Target, holo-[acyl-carrier-protein] synthase from Streptococcus thermophilus: MIFGHGIDLQEISAVKKAYDRNPRFAKKVLTPKEWERFESLSGERQMSFLAGRWAGKEAFSKAWGTGIGAVGFKDIEILNNDKGAPVVTQSPFEGNVFISISHSGDFVQASVILEKNKR

Starting binder, a 123-residue nanobody (VHH): QLQLQESGPGLVKPSETLSLTCTVSGGSNPLRNKYWGWIRQPPGKGLEWIGHIFFTGTANYNPSLENRVTISVDTSKNQFSLKLSSVTAADTAVYYCARVRRLRGGDFEIAVRGQGTLVTVSS

Predicted structure:
Amino acid sequence: MIFGHGIDLQEISAVKKAYDRNPRFAKKVLTPKEWERFESLSGERQMSFLAGRWAGKEAFSKAWGTGIGAVGFKDIEILNNDKGAPVVTQSPFEGNVFISISHSGDFVQASVILEKNKR
Amino acid sequence: QLQLQESGPGLVKPSETLSLTCTVSGGSNPLRNKYWGWIRQPPGKGLEWIGHIFFTGTANYNPSLENRVTISVDTSKNQFSLKLSSVTAADTAVYYCARVRRLRGGDFEIAVRGQGTLVTVSS
């Protein structure tokens, strides 16, 4: 049973501007494993990664209908599987979490579907 | 499956710190991906939400208590804890630890609750 669906669109340049004003911002959004990947990137790829994870976590919160603040972003972890596709590896949602992240130009969009399992 | 057991002193002197531990059992890594909370019930009164913590260490507190309360988690010991500082007689209550579930809209419900432990604040 589909519990919820959420999407979020982020402008990479706006995320970069927020990061430049306060670099600690990324550490408030990213889990330790996501941070390792972020630190391994540079320039545009680094900001695109941050924007993608932000969009993914916002989409997750919209799918649940909870709203999300900076404190809640670390409750959600998005890594890549062996094929390079994003997967949610840590989540407070008790069910299946499906995610897709797409990039085009200055924009990144995430889509999240939450599915409740039968108990 | 999950079992929660409160432990700690049942008597605390005024102005001291109330300290409780909840031990969680039931499977491998029982704390993972779950919210854990503390609730109390003063004599003759309703339940009062103290706060909760996600297993990663992110905590949220009742605003009325936030300047005196700390909730922490130790996943290596399958425990989470409550510290409430500068206690008075008003802090006398039955204290419960709980697994809590986040709902649509950001509210929480109790999924599993411990049996509770009475803590009396007295000289």

The site on the target draws Ala63, Trp64 and Asp75 from helices and Phe3, Gly4, Thr89 and Gln90 from strands. Loops supply Gly65, Thr66, Ala70 to Gly72 and Ser91 to Glu94. The starting nanobody cannot be placed on the target with confidence.

All structures and binding outcomes here are computational predictions, with no experimental measurement behind them. Each candidate is built on the best design so far, called the reference, and compared with it. Residues are numbered sequentially along each chain, without an antibody numbering scheme.

## Candidate 1: positions 33 and 103

The binder with p.Asn33Leu/p.Leu103Ile is predicted to bind about as avidly as the reference. CDR1 trades a polar amide for a hydrocarbon of similar size, while the CDR3 change only moves a branch point. Neither version has a reliable pose from which to read contacts, and the starting design remains the reference.

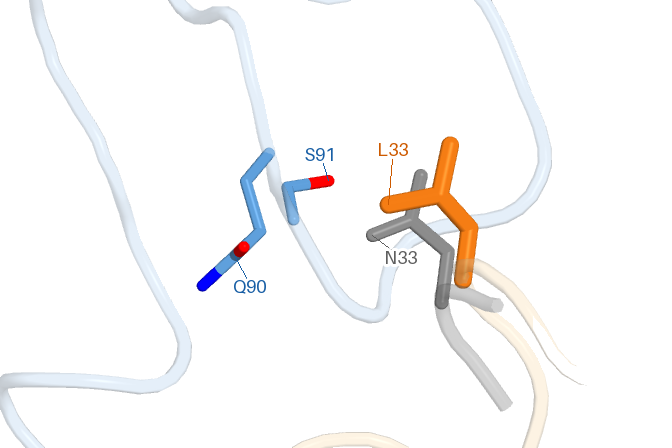
Binder change p.Asn33Leu near target Gln90 and Ser91, with the old side chain in gray, the new one in orange and target residues in blue. The close-ups each come from a single predicted structure, whose polar contacts are dashed; the text follows the consensus of the predictions, so the two can differ.

## Candidate 2: position 56

If p.Thr56Phe is made, the binder is expected to bind worse. A large aromatic ring replaces a small, hydroxyl-bearing side chain in CDR2. Placement is uncertain before and after, so the loss cannot be traced to a contact. The change is dropped.

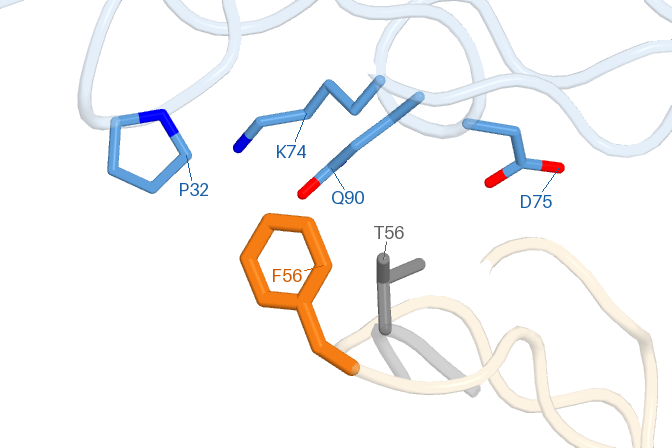
Binder change p.Thr56Phe with target Pro32, Lys74, Asp75 and Gln90.

## Candidate 3: positions 99 and 103

The bottom line on p.Arg99Ser/p.Leu103Tyr is poorer predicted binding. CDR3 gives up a positive charge and swaps an aliphatic side chain for an aromatic one. There is no dependable pose to suggest which matters more, and neither is kept.

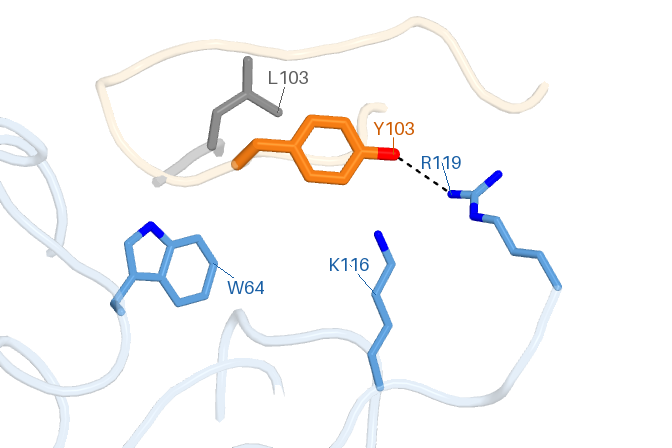
Binder change p.Leu103Tyr with target Trp64, Lys116 and Arg119.

## Candidate 4: position 56

Modelled binding after p.Thr56Gly is worse than that of the reference. Glycine removes the side chain and frees the CDR2 backbone. Since both enlarging and removing this side chain cost something, threonine may help shape the loop, though no trustworthy pose supports that inference. Thr56 stays.

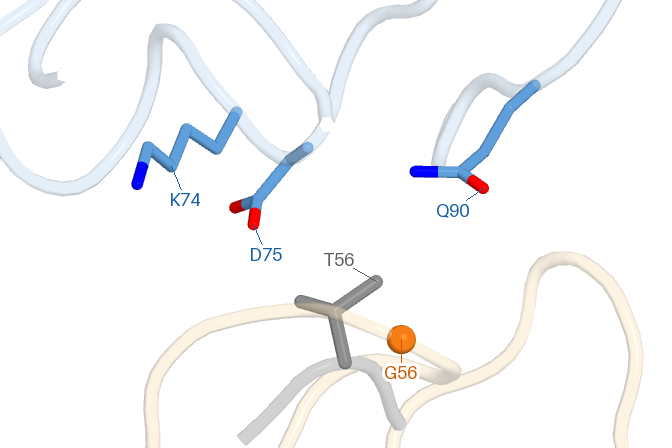
Binder change p.Thr56Gly with target Lys74, Asp75 and Gln90.

## Candidate 5: positions 54 and 105

Following p.Phe54Tyr/p.Gly105Arg, predicted binding is reduced. The CDR2 ring gains a hydroxyl, and a flexible CDR3 position gains a long, positively charged side chain. The complex remains poorly defined and the two effects cannot be separated. Both changes are discarded.

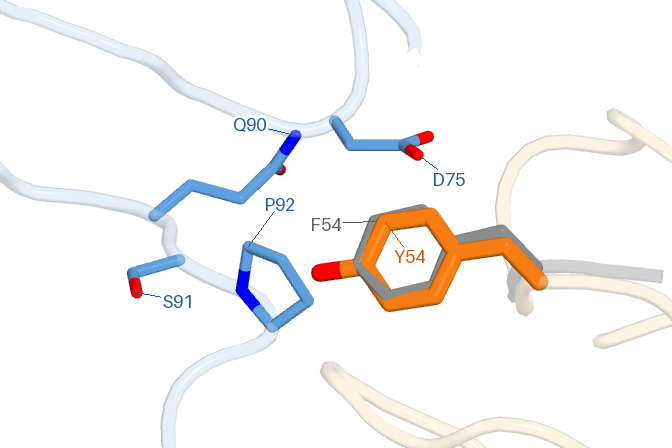
Binder change p.Phe54Tyr with target Asp75, Gln90, Ser91 and Pro92.

## Candidate 6: position 58

Think of p.Thr58Val as a downgrade to computed binding. Valine has nearly the shape of threonine, with a methyl in place of the hydroxyl, so this CDR2 position may prefer a polar group. That reading rests on chemistry alone, as the binder still has no settled placement. The reference stands.

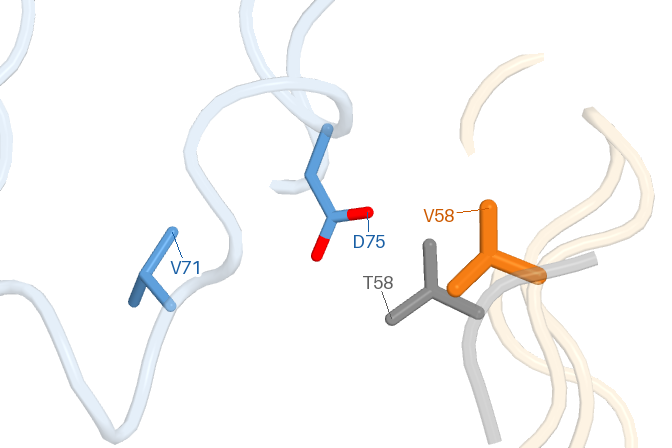
Binder change p.Thr58Val with target Val71 and Asp75.

## Candidate 7: positions 104 and 105

The binder with p.Arg104Ile/p.Gly105Gln is expected to bind less avidly than the reference. Adjacent CDR3 positions lose a positive charge and the backbone freedom of glycine. No reliable contacts are available to explain the result, and the pair is set aside.

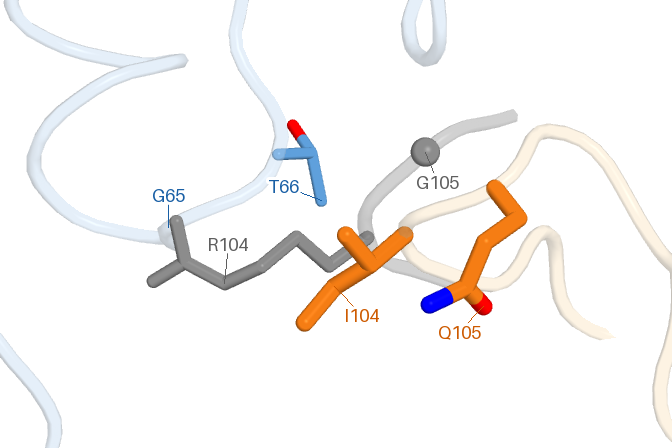
Binder changes p.Arg104Ile/p.Gly105Gln with target Gly65 and Thr66, the old binder overlaid on the new pose.

## Candidate 8: positions 58 and 102

If p.Thr58Ser/p.Arg102Ser is made, the binder is predicted to bind far better. It also takes up a well-defined pose for the first time. In CDR2, Ser58 keeps the hydroxyl that valine lacked and just grazes target Asp75. In CDR3, Ser102 rests against target Trp64.

The long, charged arginine may have kept CDR3 from settling beside that tryptophan, or losing a methyl may ease the fit of CDR2. Neither change is tested alone, so the credit belongs to the pair. Both enter the new reference.

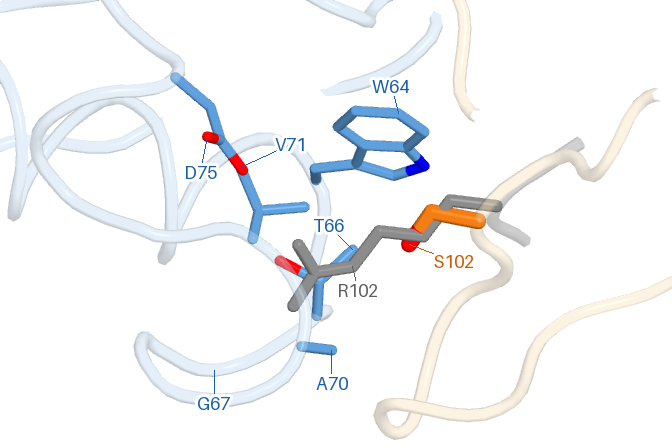
Binder change p.Arg102Ser with target Trp64, Thr66, Gly67, Ala70, Val71 and Asp75.

## Candidate 9: positions 104 and 106

The verdict on p.Arg104Tyr/p.Gly106Asp is much poorer predicted binding. In the reference, CDR3 Arg104 lies against target Phe3 and Trp64 and hydrogen-bonds to their backbones. Binder Gly106 makes a main-chain hydrogen bond with the backbone of target Thr66. With the changes, the pose is no longer reliable.

Tyrosine can pack against aromatic rings but cannot reproduce arginine's spread of hydrogen-bond donors, and aspartate adds bulk and charge where the backbones meet. Either could account for the loss, and neither is retained.

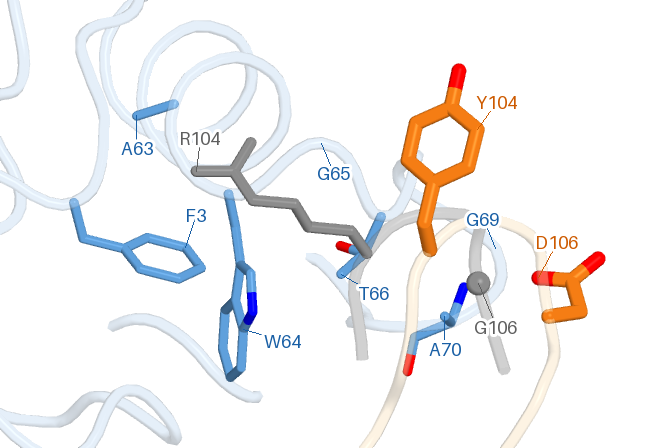
Binder changes p.Arg104Tyr/p.Gly106Asp with target residues including Phe3, Trp64, Gly65 and Thr66.

## Candidate 10: position 102

Computed binding after p.Ser102Tyr is better than that of the reference. Where serine packed only against target Trp64, tyrosine also reaches target Ala70 and Val71 and hydrogen-bonds to the Ala70 backbone. A ring tipped with a hydroxyl appears well suited to this nonpolar patch with accessible main chain.

The rest of CDR3 pays a price: binder Arg104 stops packing against target Trp64, binder Gly106 loses its hydrogen bond to target Thr66, and binder Phe108 no longer rests on target Ala70. The new contacts seem to outweigh these losses, and Tyr102 is carried forward.

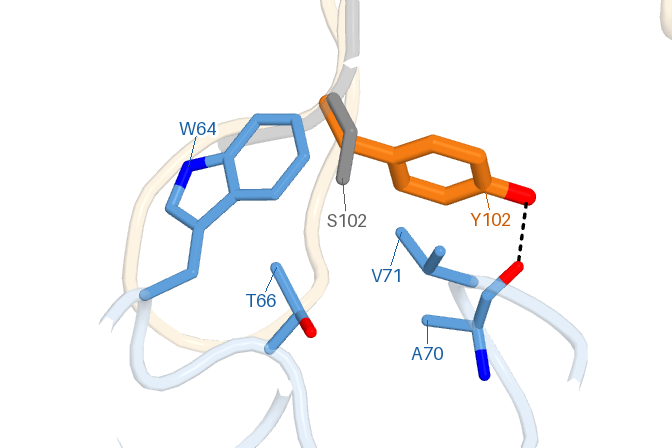
Binder change p.Ser102Tyr with target Trp64, Thr66, Ala70 and Val71.

## Candidate 11: position 30

Following p.Pro30Val, modelled binding is essentially unaltered. Neither residue makes lasting contact with the target, and CDR1 apparently tolerates losing proline's backbone constraint. The reference keeps Pro30.

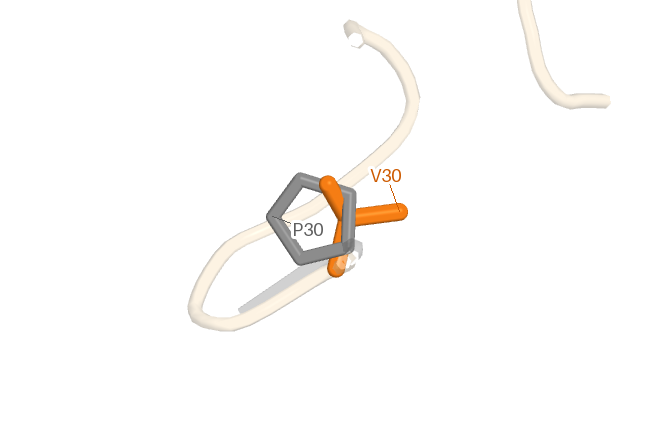
Binder change p.Pro30Val, with no target residue near enough to draw.

## Candidate 12: positions 35 and 106

Read p.Tyr35Thr/p.Gly106Ser as a large downgrade to predicted binding. In the reference, CDR1 Tyr35 hydrogen-bonds to target Asp75 and packs against it and target Pro92, while CDR3 Gly106 skims target Gly65, Thr66 and Ala70. The candidate cannot be placed with any assurance.

Threonine keeps a hydroxyl but probably lacks the reach and flat surface to do tyrosine's job. Serine may also crowd or restrict CDR3, so the loss cannot be assigned to position 35 alone. Both changes are dropped.

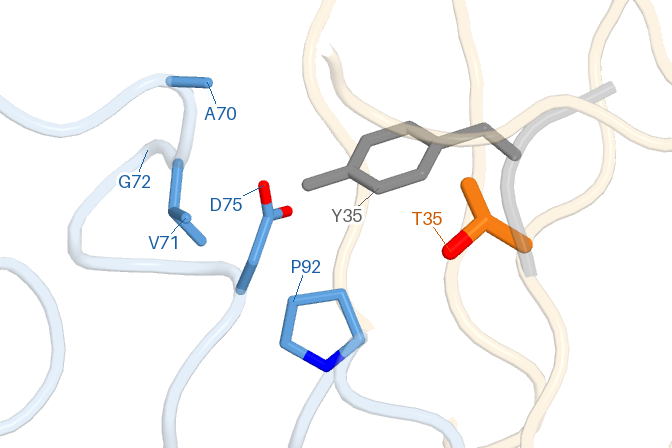
Binder change p.Tyr35Thr with target Ala70, Val71, Gly72, Asp75 and Pro92.

## Candidate 13: positions 30 and 34

The binder with p.Pro30Val/p.Lys34Arg is predicted to bind more avidly than the reference. In CDR1, position 30 still has no persistent partner. Lys34 had none either, but Arg34 lies against target Glu94, and CDR3 Arg101 now packs against that glutamate too.

Because p.Pro30Val alone was neutral on the same reference, the arginine is the likely source of the gain, although the two could cooperate. The charge is unchanged, which suggests that the broad, flat guanidinium group fits here better than lysine's amine. Both changes join the reference.

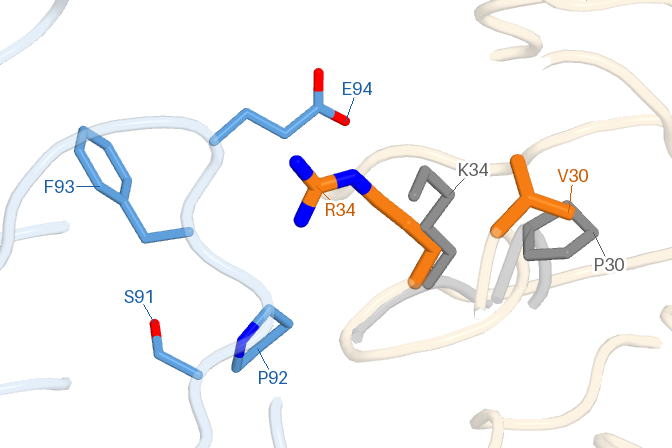
Binder changes p.Pro30Val/p.Lys34Arg with target Ser91, Pro92, Phe93 and Glu94.

## Candidate 14: positions 104 and 105

If p.Arg104Gly/p.Gly105Asp is made, the binder is expected to bind far worse. In the current reference, CDR3 Arg104 again packs against both target Phe3 and Trp64 while hydrogen-bonding to their backbones. Binder Gly105 bonds main chain to main chain with target Gly65.

The candidate has no dependable pose. Glycine removes the arginine side chain altogether, and aspartate may disturb the close backbone approach next door. Their shares of the loss are unknown, and the reference is retained.

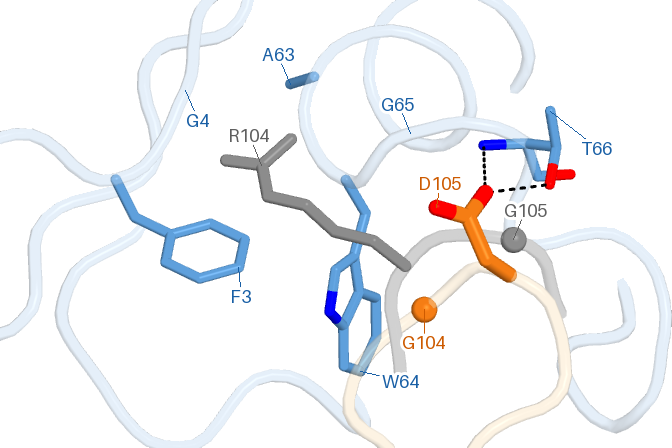
Binder changes p.Arg104Gly/p.Gly105Asp with target Phe3, Gly4 and Ala63 to Thr66.

## Candidate 15: position 56

The upshot of p.Thr56Leu is much poorer computed binding. CDR2 Thr56 only brushes target Gln90, and leucine holds no steady contact. Elsewhere, binder Asn33 loses its hydrogen bond to the backbone of target Ser91, and binder Arg101 stops packing against target Glu94. In return, binder Arg34 gains a salt bridge with that glutamate, and binder Ser58 a hydrogen bond to target Asp75.

This mixed exchange does not explain so large a loss. With phenylalanine and glycine also unfavorable in the starting design, threonine's small, polar, branched side chain may be supporting the conformation of CDR2. It stays in place.

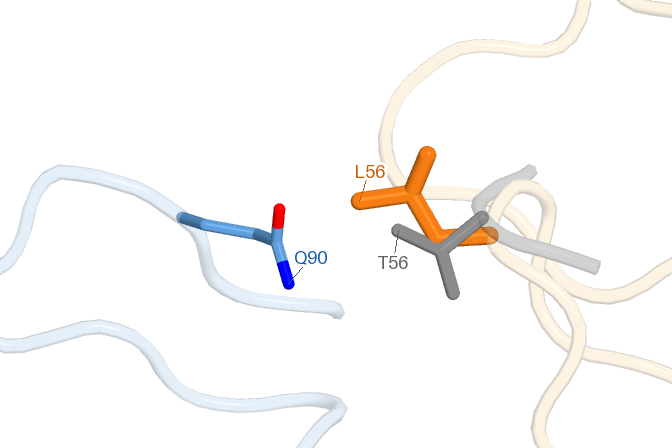
Binder change p.Thr56Leu with target Gln90.

## Candidate 16: positions 32 and 102

Predicted binding after p.Arg32Tyr/p.Tyr102Ile is far worse than that of the reference. CDR1 Arg32 hydrogen-bonds to the backbone of target Thr89, whereas Tyr32 finds no stable partner. In CDR3, Ile102 packs against target Trp64 and Thr66 but gives up tyrosine's contacts with target Ala70 and Val71, including the hydrogen bond, which its hydrocarbon side chain cannot make. Binder Arg101 also loses its packing against target Glu94.

Each change removes a bond to the target's main chain, so both plausibly contribute. Neither is adopted.

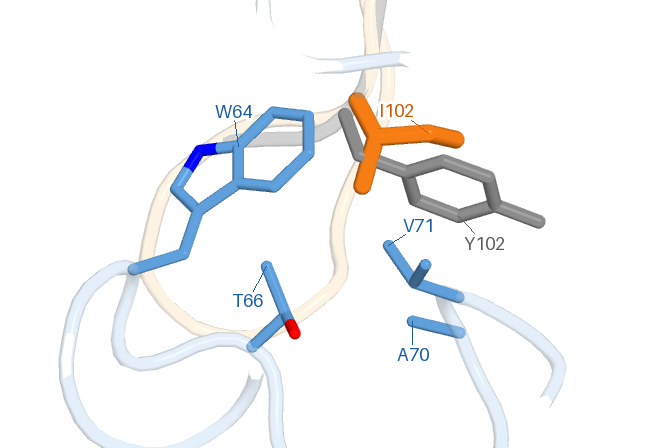
Binder change p.Tyr102Ile with target Trp64, Thr66, Ala70 and Val71.

## The resulting design

The best design overall is candidate 13, which differs from the start by p.Pro30Val/p.Lys34Arg/p.Thr58Ser/p.Arg102Tyr. It is predicted to bind far better than the starting nanobody, and its interface is modelled with confidence.

Final sequence: QLQLQESGPGLVKPSETLSLTCTVSGGSNVLRNRYWGWIRQPPGKGLEWIGHIFFTGSANYNPSLENRVTISVDTSKNQFSLKLSSVTAADTAVYYCARVRYLRGGDFEIAVRGQGTLVTVSS

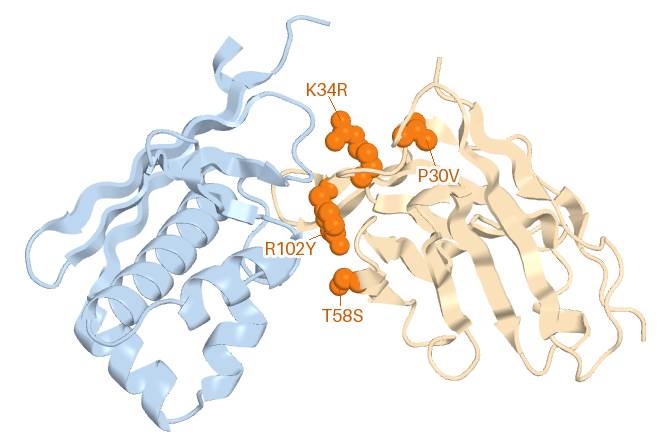
The whole final complex, with the target in pale blue, the binder in pale orange and side chains that differ from the start as orange spheres.

## What this target wants from a binder

In CDR3, the predictions favor side chains that combine packing with hydrogen bonds to the target's backbone. Tyrosine at 102, the only gain from a lone change, covers target Trp64, Ala70 and Val71, and arginine at 104 engages target Phe3 and Trp64. Glycines at 105 and 106 bond with the main chain of target Gly65 and Thr66 in the final model. Every candidate altering positions 104 to 106 fares worse, though all carry paired changes.

Around target Glu94, the predictions favor arginines: binder Arg34 and Arg101 pack against it, and Arg99 and Arg101 form salt bridges with it. In CDR1, hydrogen-bonding side chains at Arg32 and Asn33 reach the backbones of target Thr89 and Ser91, respectively, while the ring and hydroxyl of Tyr35 suit target Pro92 and Asp75. CDR2 supplies aromatic surface, with Phe54 against target Asp75, Gln90 and Pro92, and binder Phe55 against the same glutamine. Beside these rings, small polar residues do best, threonine at 56 and serine at 58. Binder position 30 accepts proline or valine.

The predictions argue against replacing binder Thr56 with glycine or a large hydrophobic residue, or removing the hydroxyl at 58. On the less direct evidence of paired changes, they also disfavor adding side chains at 105 or 106, shortening Tyr35, using arginine or isoleucine at 102, and giving up the arginines at 32, 99 or 104.